# Residue replacements in an antibody Fv against a bacterial GIY-YIG nuclease family protein

The target is a bacterial GIY-YIG nuclease family protein: MSDWTVYIIRCSDDSYYTGITTDVERRFEQHLSGKGAKYFYGRSPVEVVYTEYCENRSLASRREAQIKGLDRAQKIRLFSLPS

The starting Fv, numbered sequentially along each chain, is: VH: QVQLQQSDAELVKPGASVKISCKASGYTFILYAIHWAKQKPEQGLEWIGYIAPYSGAAKYNEKFKGKATLTADKSSSTAYMQLNSLTSEDSAVYFCKRKDVDHWGQGTTLTVSS VL: DIQMTQSPASLSVSVGETVTITCRASENIYGLLAWYQQKQGKSPQLLVYAASYLEDGVPSRFSGSGSGTQYSLKINSLQSEDFGSYYCQHILNLLLTFGGGTRLEIK

Predicted starting complex, target first:
């Protein structure tokens, strides 16, 4: 089984970016160096605010889509709950 | 366990500069911003700004622009705050912290002698 | 910037009394609010996170409540060790802001 993580990054413009990866540190570095998502063109990742383990890529992708469908208040509520 | 270990108390003369350090351990340093706060003895806490450790990007409370400079060294997992042109108004305890609420440094007391 | 208005600024009370401290945010912070207790010469210590969740080891006489822009910390049956300063803080965005603080003193 591959370990997949759904993550949320707070950006320099206070926006939130949702993605999936097998290695959050590596992906964060890719976004910083311009080798990641185009979303970080003109804004930078500042910190990780949420992670969620998923058993495989398919489950992670479905969860990512669910989270991307949330509005700002719903996303904030998601990562403000106790783990 | 997450720890933020700050440098020792400083006694300095007016007009000097000081650099306070905040060494992080127990977590992945690049994934979390380091925030700084000031507390004078009879005053509350004031937010100074943050440093994003990997990119080196910093953001400041307007009150502290020109007074504070925030940097980070990702190879040593250490954040720094430099305070310039010190006056007695800069005498305070300074804290570093992560945004989550239970990870504070122990504080660094700065005394600017008159 | 999000402004945090904390009241009262100071309070003199007796052991056994019930105390309520309030914090108002200038805009919705979605419950991303913490309460701290600070003793002289120490770092702030977390009491409540996410508006209403008690940190491990915090006595049950402490409780937090609120939503939107209005939040409260309540201390039932005050004990002698509860004296000190109390601060609220939001963690909604990267521009963290603290309330002005409440000094709680023995009457």
């Amino acid at each position: 089984m591959s370990d997949w993580t759904v993550y949320i990054i707070r950006c320099s413009d206070d926006s939130y970016y949702t993605g999936i990866t097998t290695d959050v540190e590596r992906r964060f570095e890719q976004h910083l160096s311009g080798k990641g998502a185009k979303y970080f063109y003109g804004r930078s990742p500042v910190e990780v605010v949420y992670t969620e383990y998923c058993e495989n890529r398919s489950l992670a992708s479905r969860r990512e889509a669910q989270i991307k469908g949330l509005d700002r208040a719903q996303k904030i509520r998601l990562f403000s709950l106790p783990s | 366990q997450v720890q933020l270990q700050q440098s020792d108390a400083e006694l300095v003369k007016p007009g000097a500069s000081v650099k306070i350090s905040c060494k992080a351990s127990g977590y992945t340093f690049i994934l979390y911003a380091i925030h700084w706060a000031k507390q004078k003895p009879e005053q509350g806490l004031e937010w100074i700004g943050y440093i994003a450790p990997y990119s080196g990007a910093a953001k400041y409370n307007e009150k502290f622009k020109g007074k504070a400079t925030l940097t980070a060294d990702k190879s040593s997992s250490t954040a720094y705050m430099q305070l310039n042109s010190l006056t007695s108004e800069d005498s305070a305890v300074y804290f570093c912290k992560r945004k989550d609420v239970d990870h504070w440094g122990q504080g660094t007391t700065l005394t600017v002698s008159s | 910037d999000i402004q945090m208005t904390q009241s009262p600024a100071s309070l003199s009370v007796s052991v056994g009394e019930t105390v309520t401290i309030t914090c108002r945010a200038s805009e919705n912070i979605y419950g991303l609010l913490a309460w701290y207790q600070q003793k002289q010469g120490k770092s702030p210590q977390l009491l409540v996170y996410a508006a209403s969740y008690l940190e491990d080891g915090v006595p049950s006489r402490f409780s937090g409540s609120g939503s939107g822009t209005q939040y409260s910390l309540k201390i039932n049956s005050l004990q002698s060790e509860d004296f000190g300063s109390y601060y609220c803080q939001h963690i909604l965005n990267l521009l963290l802001t603290f309330g002005g603080g409440t000094r709680l003193e023995i009457k």

All structures and binding effects here are computed rather than measured.

## Heavy-chain K99W and light-chain L32E

Heavy-chain Lys99 lies against target Arg10 and Glu47, and light-chain Leu32 against target Ile76 and Ser80. Replacing them with tryptophan and glutamate is predicted to help binding, and this variant becomes the running best. Trp99 meets target Glu47 and Val49, while Glu32 keeps the Ile76 contact. A broad ring may suit this partly nonpolar patch, though neither replacement is tested alone.

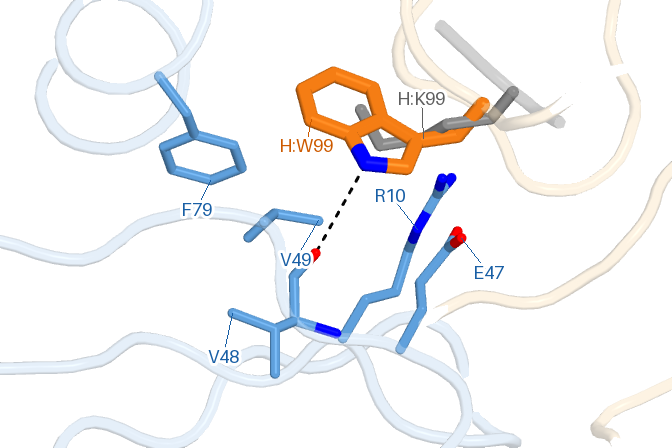
Heavy-chain K99W (old side chain gray, new orange) with target Arg10, Glu47, Val49 and Phe79 (blue). The close-ups each come from a single predicted structure, whose polar contacts are dashed; the description keeps to bonds found in a majority of the models.

## Heavy-chain W99D and light-chain G31L

Heavy-chain Trp99, on target Glu47 and Val49, becomes aspartate, and light-chain Gly31, which grazes target Arg77, becomes leucine. Against the running best, the variant ranks far lower for predicted binding and is dropped. It cannot be placed reliably, but trading a ring for a small acid beside Glu47 is a plausible cause.

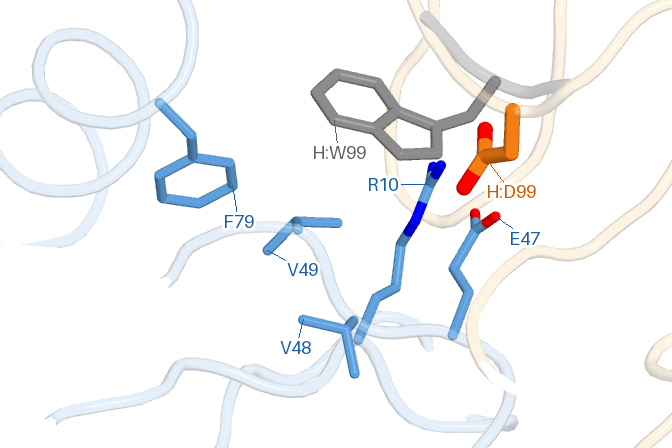
Heavy-chain W99D, overlaid on the earlier pose, with target Arg10, Glu47 and Val49.

## Heavy-chain A33P with light-chain E32G and L94M

Proline replaces heavy-chain Ala33, whose backbone hydrogen-bonds to target Glu47. Light-chain Glu32, on target Ile76, becomes glycine, and light-chain Leu94, on target Arg10 and Asp14, becomes methionine. With these present, modelled binding appears greatly diminished, so none is kept. No dependable pose emerges. Proline is one suspect, since it has no amide hydrogen to donate.

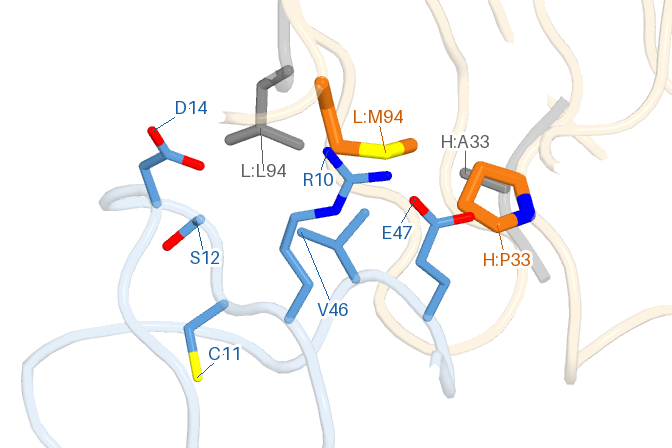
Light-chain L94M and heavy-chain A33P, overlaid on the earlier pose, with target Arg10, Asp14 and Glu47.

## Heavy-chain A57E and light-chain L95Y

Heavy-chain Ala57 and light-chain Leu95, neither in steady contact with the target, become glutamate and tyrosine. The variant is predicted to associate more readily than the running best and takes its place. Glu57 reaches far enough to hydrogen-bond with target Ser44, while Tyr95 stays off the interface. Light-chain Glu32 gains a salt bridge to target Arg77, so some benefit may be indirect, although heavy-chain Ala33 loses its bond to target Glu47.

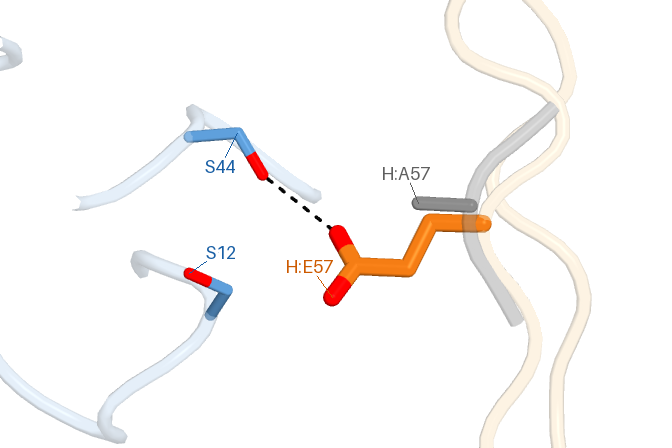
Heavy-chain A57E with target Ser12 and Ser44.

## Heavy-chain Y32H and Y54K

Histidine replaces heavy-chain Tyr32, which rests on target Val48, and lysine replaces heavy-chain Tyr54, beside target Glu29 and Leu32. The pair helps computed binding and is carried forward. Those contacts survive, and His32 adds a hydrogen bond to the Val48 backbone while Lys54 adds a salt bridge to Glu29. The heavy-chain Ala33 bond also returns. The gain probably comes from adding polar partners without giving up packing.

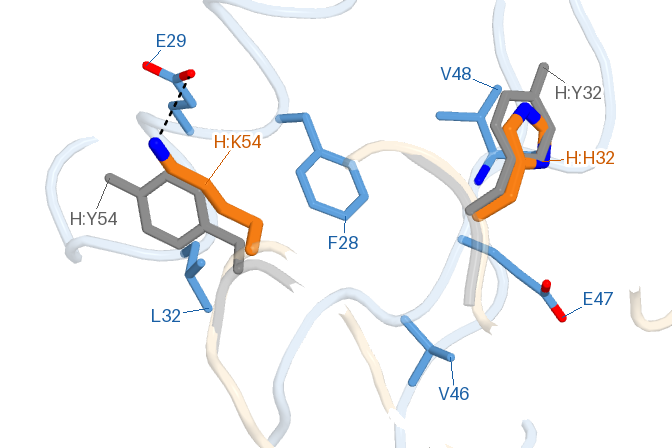
Heavy-chain Y54K and Y32H with target Glu29, Leu32 and Val48.

## Heavy-chain H32K and light-chain A50N

Heavy-chain His32, which both touches and hydrogen-bonds to target Val48, becomes lysine. Light-chain Ala50, at the fringe of target Arg77, Ser80 and Leu81, becomes asparagine. The variant ranks below the running best for predicted binding and is set aside. Asn50 bonds to the Ser80 backbone, and Lys32 keeps the Val48 bond but loses the packing. A flexible chain may cover that valine less well than a ring.

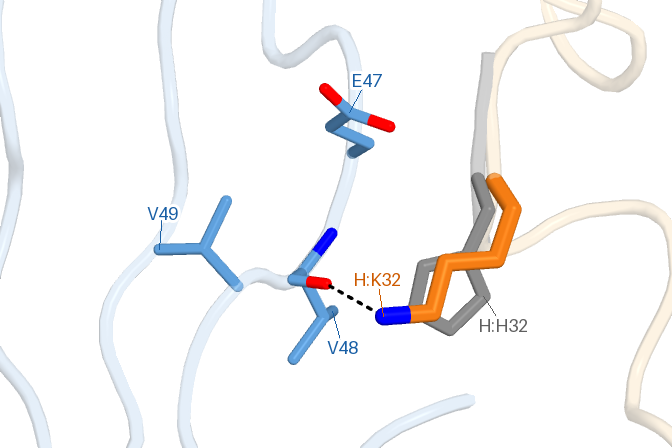
Heavy-chain H32K with target Glu47, Val48 and Val49.

## Heavy-chain D100Y with light-chain I91Y and N93G

Tyrosines replace heavy-chain Asp100, which has no steady partner, and light-chain Ile91, which brushes target Arg10 and Ser80. Glycine replaces light-chain Asn93, whose backbone bonds to Arg10. Modelled binding appears diminished, and the running best stands. Tyr100 reaches target Val49 and Phe79 and Tyr91 bonds to Ser80, but Gly93 lacks the Arg10 bond and light-chain Glu32 loses its salt bridge. Those losses may outweigh the new contacts.

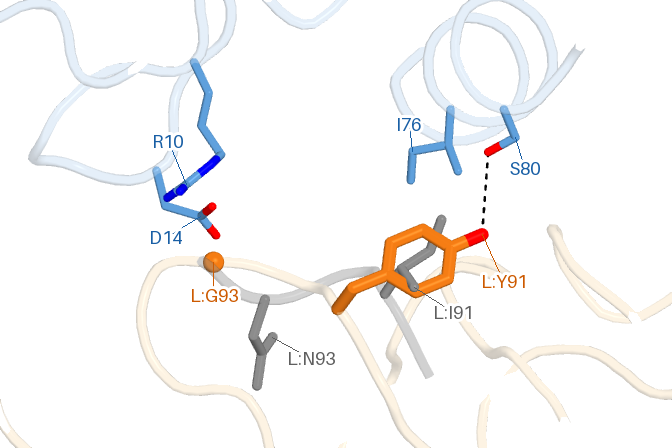
Light-chain N93G and I91Y with target Arg10, Asp14 and Ser80.

## Heavy-chain D102V with light-chain E32I and E55L

Heavy-chain Asp102 and light-chain Glu55, both without steady target contacts, become valine and leucine. Isoleucine replaces light-chain Glu32, which touches target Ile76, pairs with Arg77 and hydrogen-bonds to Ser80. The variant is expected to associate more readily and becomes the running best. Val102 and Leu55 both settle against target Pro82, while Ile32 lies on Ile76 and Arg77. This end of the target seems to favor nonpolar cover, even at the price of a salt bridge.

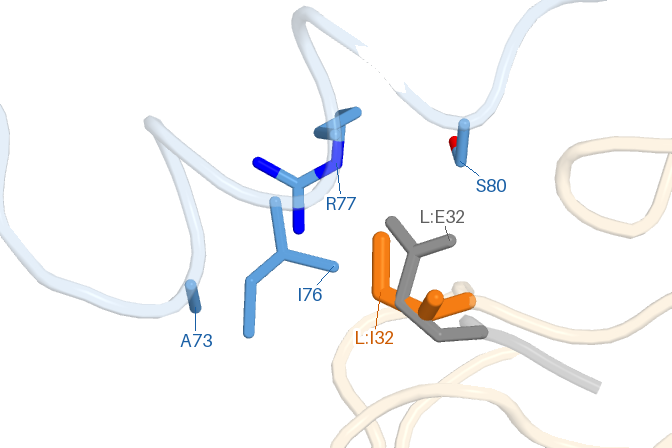
Light-chain E32I with target Ile76, Arg77 and Ser80.

## Heavy-chain W99R and light-chain N93G

Arginine replaces heavy-chain Trp99, which now spans target Arg10, Glu47, Val49 and Phe79. Glycine replaces light-chain Asn93, backbone-bonded to Arg10. The pair hurts predicted binding and is discarded. Arg99 forms a salt bridge with Glu47, but leaves Val49 and Phe79 and sits near the like charge of Arg10. Gly93 keeps its bond, yet both its neighbors lose theirs, perhaps because the loop loosens. Either replacement could be responsible.

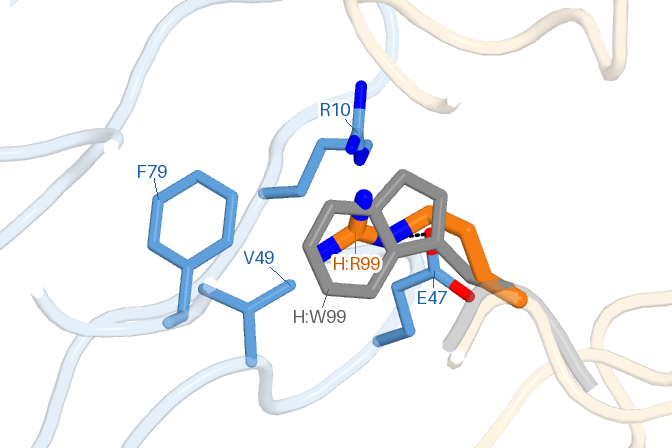
Heavy-chain W99R with target Arg10, Glu47, Val49 and Phe79.

## Heavy-chain I30L, H35P and A52F

Heavy-chain Ile30, on target Glu25 and Glu29, becomes leucine. Heavy-chain His35 and Ala52, just reaching target Glu47 and Val46 respectively, become proline and phenylalanine. Predicted binding ranks far below the running best, which stays. Leu30 and Pro35 make little or no contact. Phe52 meets Val46, while heavy-chain Tyr50 leaves it and heavy-chain Glu57 loses target Ser44. Crowding by the ring and backbone distortion by proline are both plausible.

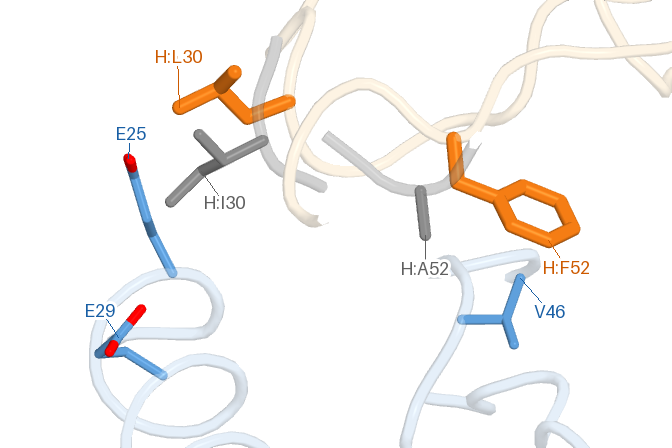
Heavy-chain I30L and A52F with target Glu25, Glu29 and Val46.

## Heavy-chain L31F and S55I with light-chain Y49K

Heavy-chain Leu31, nestled among target Glu25, Phe28 and Val48, becomes phenylalanine. Heavy-chain Ser55, on target Leu32, becomes isoleucine, and light-chain Tyr49, on target Leu81 and Pro82, becomes lysine. Computed binding appears sharply diminished, and all three are dropped. Ile55 holds its contact, but Phe31 loses Phe28, despite keeping a backbone bond to Val48, and Lys49 loses Leu81. Poorer nonpolar packing by both chains is the likely cost.

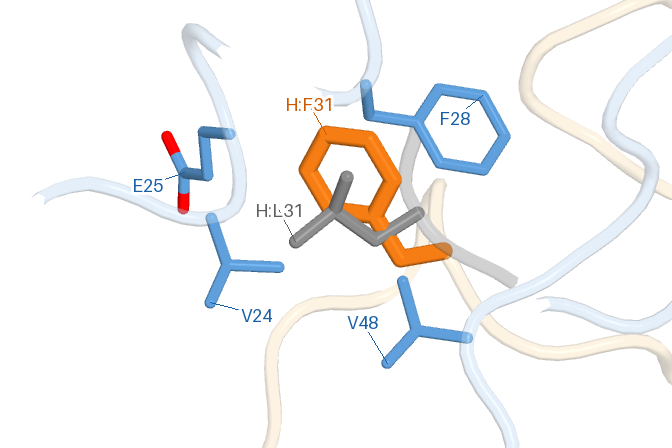
Heavy-chain L31F with target Glu25, Phe28 and Val48.

## Heavy-chain D100Y and light-chain L92D

Heavy-chain Asp100, still unengaged, becomes tyrosine. Aspartate replaces light-chain Leu92, which touches target Ile76 and bonds through its backbone to target Arg72. The variant is predicted to associate about as readily as the running best and is not adopted. Tyr100 covers target Leu81 and Pro82, and Asp92 forms a salt bridge with Arg72, while light-chain Leu94 slips off target Arg10. The contacts do not explain why these additions yield no net gain.

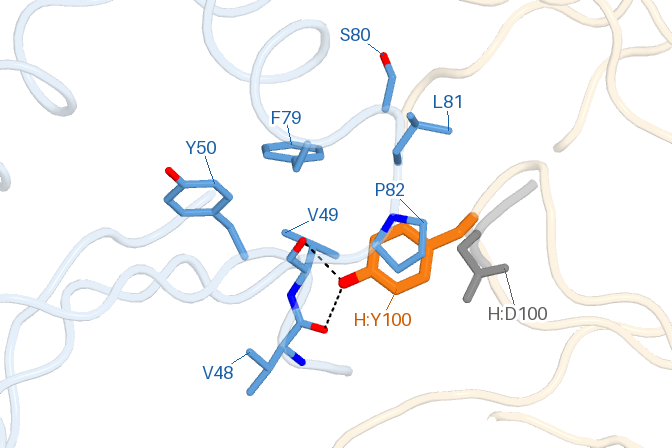
Heavy-chain D100Y with target Phe79, Leu81 and Pro82.

## Heavy-chain A33F and K54L

Phenylalanine replaces heavy-chain Ala33, close against target Glu47, and leucine replaces heavy-chain Lys54, the salt-bridge partner of target Glu29. Together they severely hurt predicted binding and are rejected. The pose is too uncertain to read, but leucine cannot form that bridge, and the ring may not fit beside Glu47.

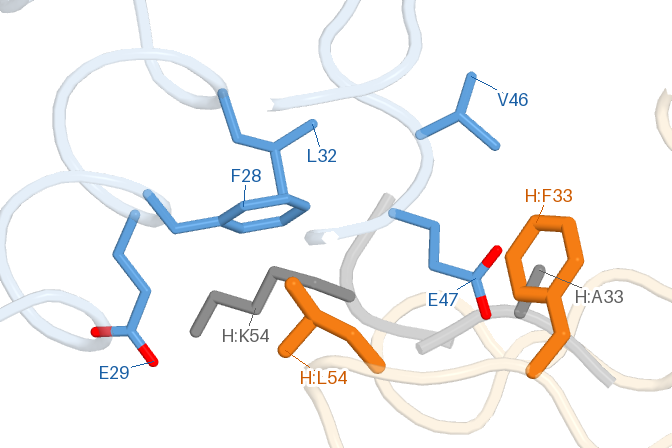
Heavy-chain K54L and A33F, overlaid on the earlier pose, with target Glu29, Leu32 and Glu47.

## Heavy-chain W99R and light-chain A50Q

Heavy-chain Trp99, across target Arg10, Glu47, Val49 and Phe79, again becomes arginine, while light-chain Ala50, skimming target Leu81, becomes glutamine. Predicted binding ranks about level with the running best, which is retained. Arg99 gives up Val49 and Phe79 but hydrogen-bonds to target Tyr16. Gln50 bonds to target Ser80 and the Arg77 backbone. These bonds may offset the missing ring, so arginine seems tolerable in some settings.

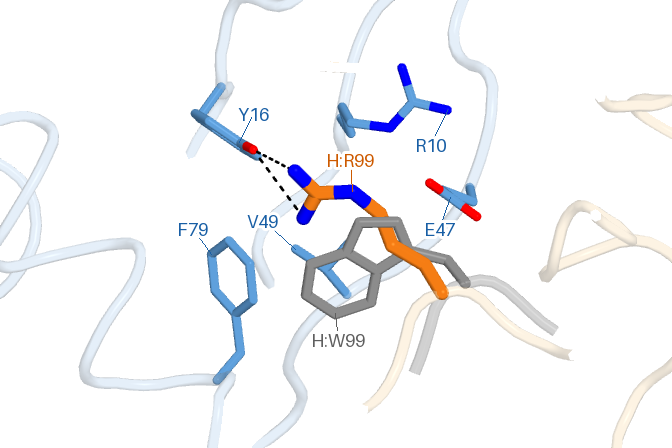
Heavy-chain W99R with target Arg10, Tyr16 and Glu47.

## Heavy-chain A33S and A52E with light-chain A50S

Serines replace heavy-chain Ala33, on target Glu47, and light-chain Ala50, near target Leu81. Glutamate replaces heavy-chain Ala52, which grazes target Val46. Modelled binding appears much diminished, and the alanines stay. Ser33 adds a hydrogen bond to Glu47, Glu52 presses on Val46, and Ser50 remains peripheral. However, heavy-chain Trp99 loses Glu47 and heavy-chain Glu57 loses target Ser44. An acid against a valine, close to another acid, may be costly.

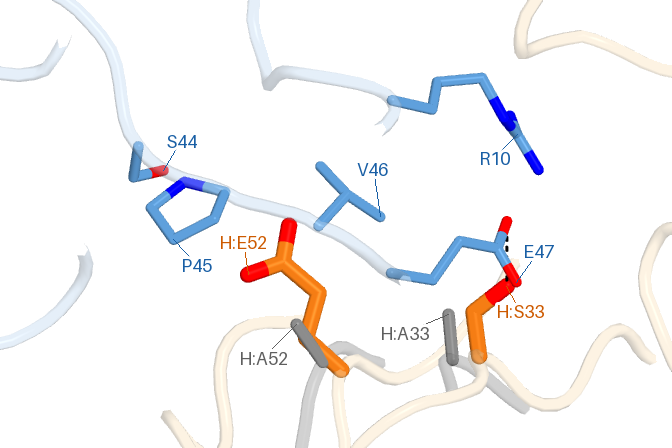
Heavy-chain A33S and A52E with target Ser44, Val46 and Glu47.

## Heavy-chain Y50I and light-chain Y30L

Heavy-chain Tyr50, on target Val46, becomes isoleucine. Light-chain Tyr30, which touches target Ala73 and bonds through its backbone to target Arg77, becomes leucine. The variant is predicted to associate far less readily than the running best and is dropped. With no trustworthy pose, one can only suppose that the shorter side chains fail to fill the space of one or both rings.

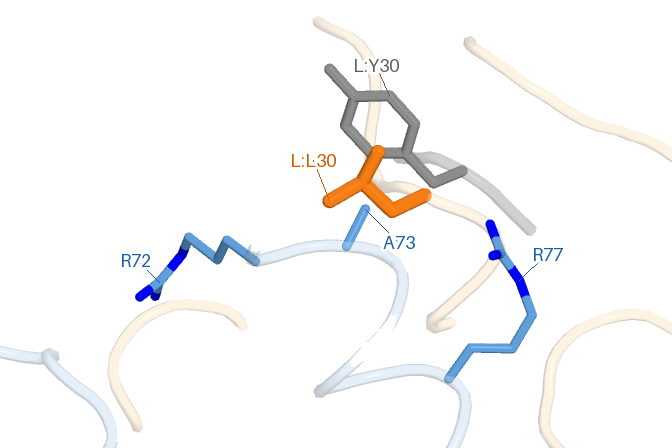
Light-chain Y30L, overlaid on the earlier pose, with target Arg72, Ala73 and Arg77.

## Heavy-chain V101L with light-chain L92D and L94S

Heavy-chain Val101, just short of full contact with target Ser80, becomes leucine. Light-chain Leu92, at target Arg72 and Ile76, becomes aspartate, and light-chain Leu94, at target Arg10 and Asp14, becomes serine. The combination helps predicted binding and becomes the running best.

Leu101 lies against Ser80, and their backbones hydrogen-bond. Asp92 keeps Ile76, forms a salt bridge with Arg72 and bonds to target Tyr16, while Ser94 bonds to Asp14 through both backbone and side chain. Polar residues probably suit this charged patch, though L92D brought no gain alongside heavy-chain D100Y, so its companions seem to matter.

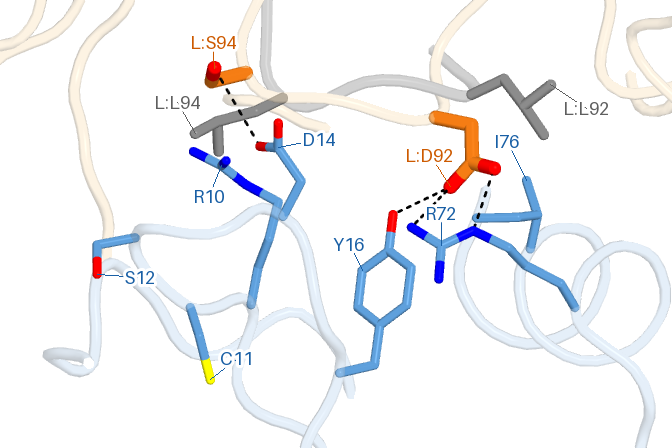
Light-chain L94S and L92D with target Asp14, Tyr16, Arg72 and Ile76.

## Heavy-chain L31R and light-chain N93S

Arginine replaces heavy-chain Leu31 among target Glu25, Phe28 and Val48, and serine replaces light-chain Asn93, now against target Asp14. Computed binding appears greatly diminished, and neither is kept. Ser93 gains hydrogen bonds to target Arg10, Asp14 and Arg72, but Arg31 loses Phe28, and heavy-chain Ile30 and His32 lose packing too. The Phe28 contact also vanished with phenylalanine here, suggesting that leucine's shape matters as well as its nonpolar character.

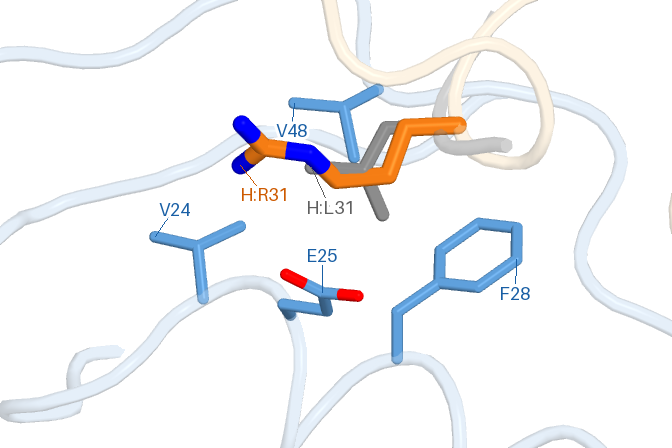
Heavy-chain L31R with target Glu25, Phe28 and Val48.

## The accumulated replacements

The overall best carries heavy-chain Y32H, Y54K, A57E, K99W, V101L and D102V with light-chain L32I, E55L, L92D, L94S and L95Y. It ranks far above the start for predicted binding, and its interface is modelled with confidence.

Its sequence is: VH: QVQLQQSDAELVKPGASVKISCKASGYTFILHAIHWAKQKPEQGLEWIGYIAPKSGEAKYNEKFKGKATLTADKSSSTAYMQLNSLTSEDSAVYFCKRWDLVHWGQGTTLTVSS VL: DIQMTQSPASLSVSVGETVTITCRASENIYGILAWYQQKQGKSPQLLVYAASYLLDGVPSRFSGSGSGTQYSLKINSLQSEDFGSYYCQHIDNSYLTFGGGTRLEIK

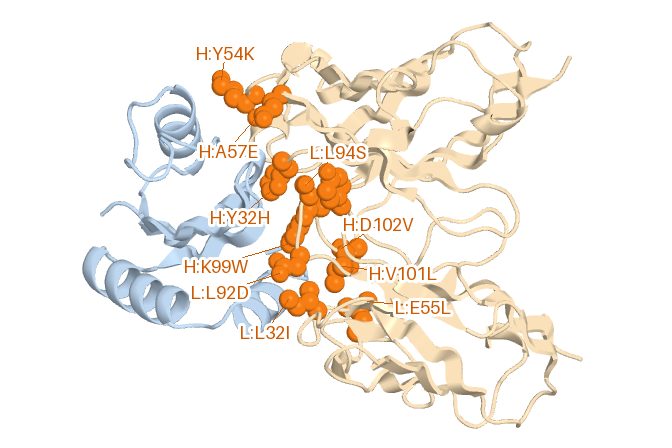
The whole final complex, with the target pale blue, the binder pale orange and side chains that differ from the start as orange spheres.

## What the predictions favor

Because replacements always came in groups, preferences at single positions are inferences. Around the target's Val46 to Val49 strand, the predictions favor a close-fitting heavy chain: leucine at 31 to reach target Phe28, a hydrogen-bonding ring such as histidine at 32, alanines at 33 and 52, tyrosine at 50 and tryptophan at 99. Nearby, they favor a base at heavy-chain 54 for target Glu29 and a long hydrogen-bond acceptor at heavy-chain 57 for target Ser44.

From target Ile76 to Pro82, they favor nonpolar side chains at heavy-chain 101 and 102 and light-chain 32 and 55, with light-chain Tyr49 retained. Target Arg72, Tyr16 and Asp14 are best matched by an acid at light-chain 92 and a small hydroxyl at light-chain 94.

The predictions disfavor variants that put proline at heavy-chain 33 or 35, enlarge heavy-chain 31, 33 or 52, place an acid at heavy-chain 99 or glycine at light-chain 93, or remove heavy-chain Tyr50 and light-chain Tyr30 together. New hydrogen bonds and salt bridges seem most useful when the packing around them survives.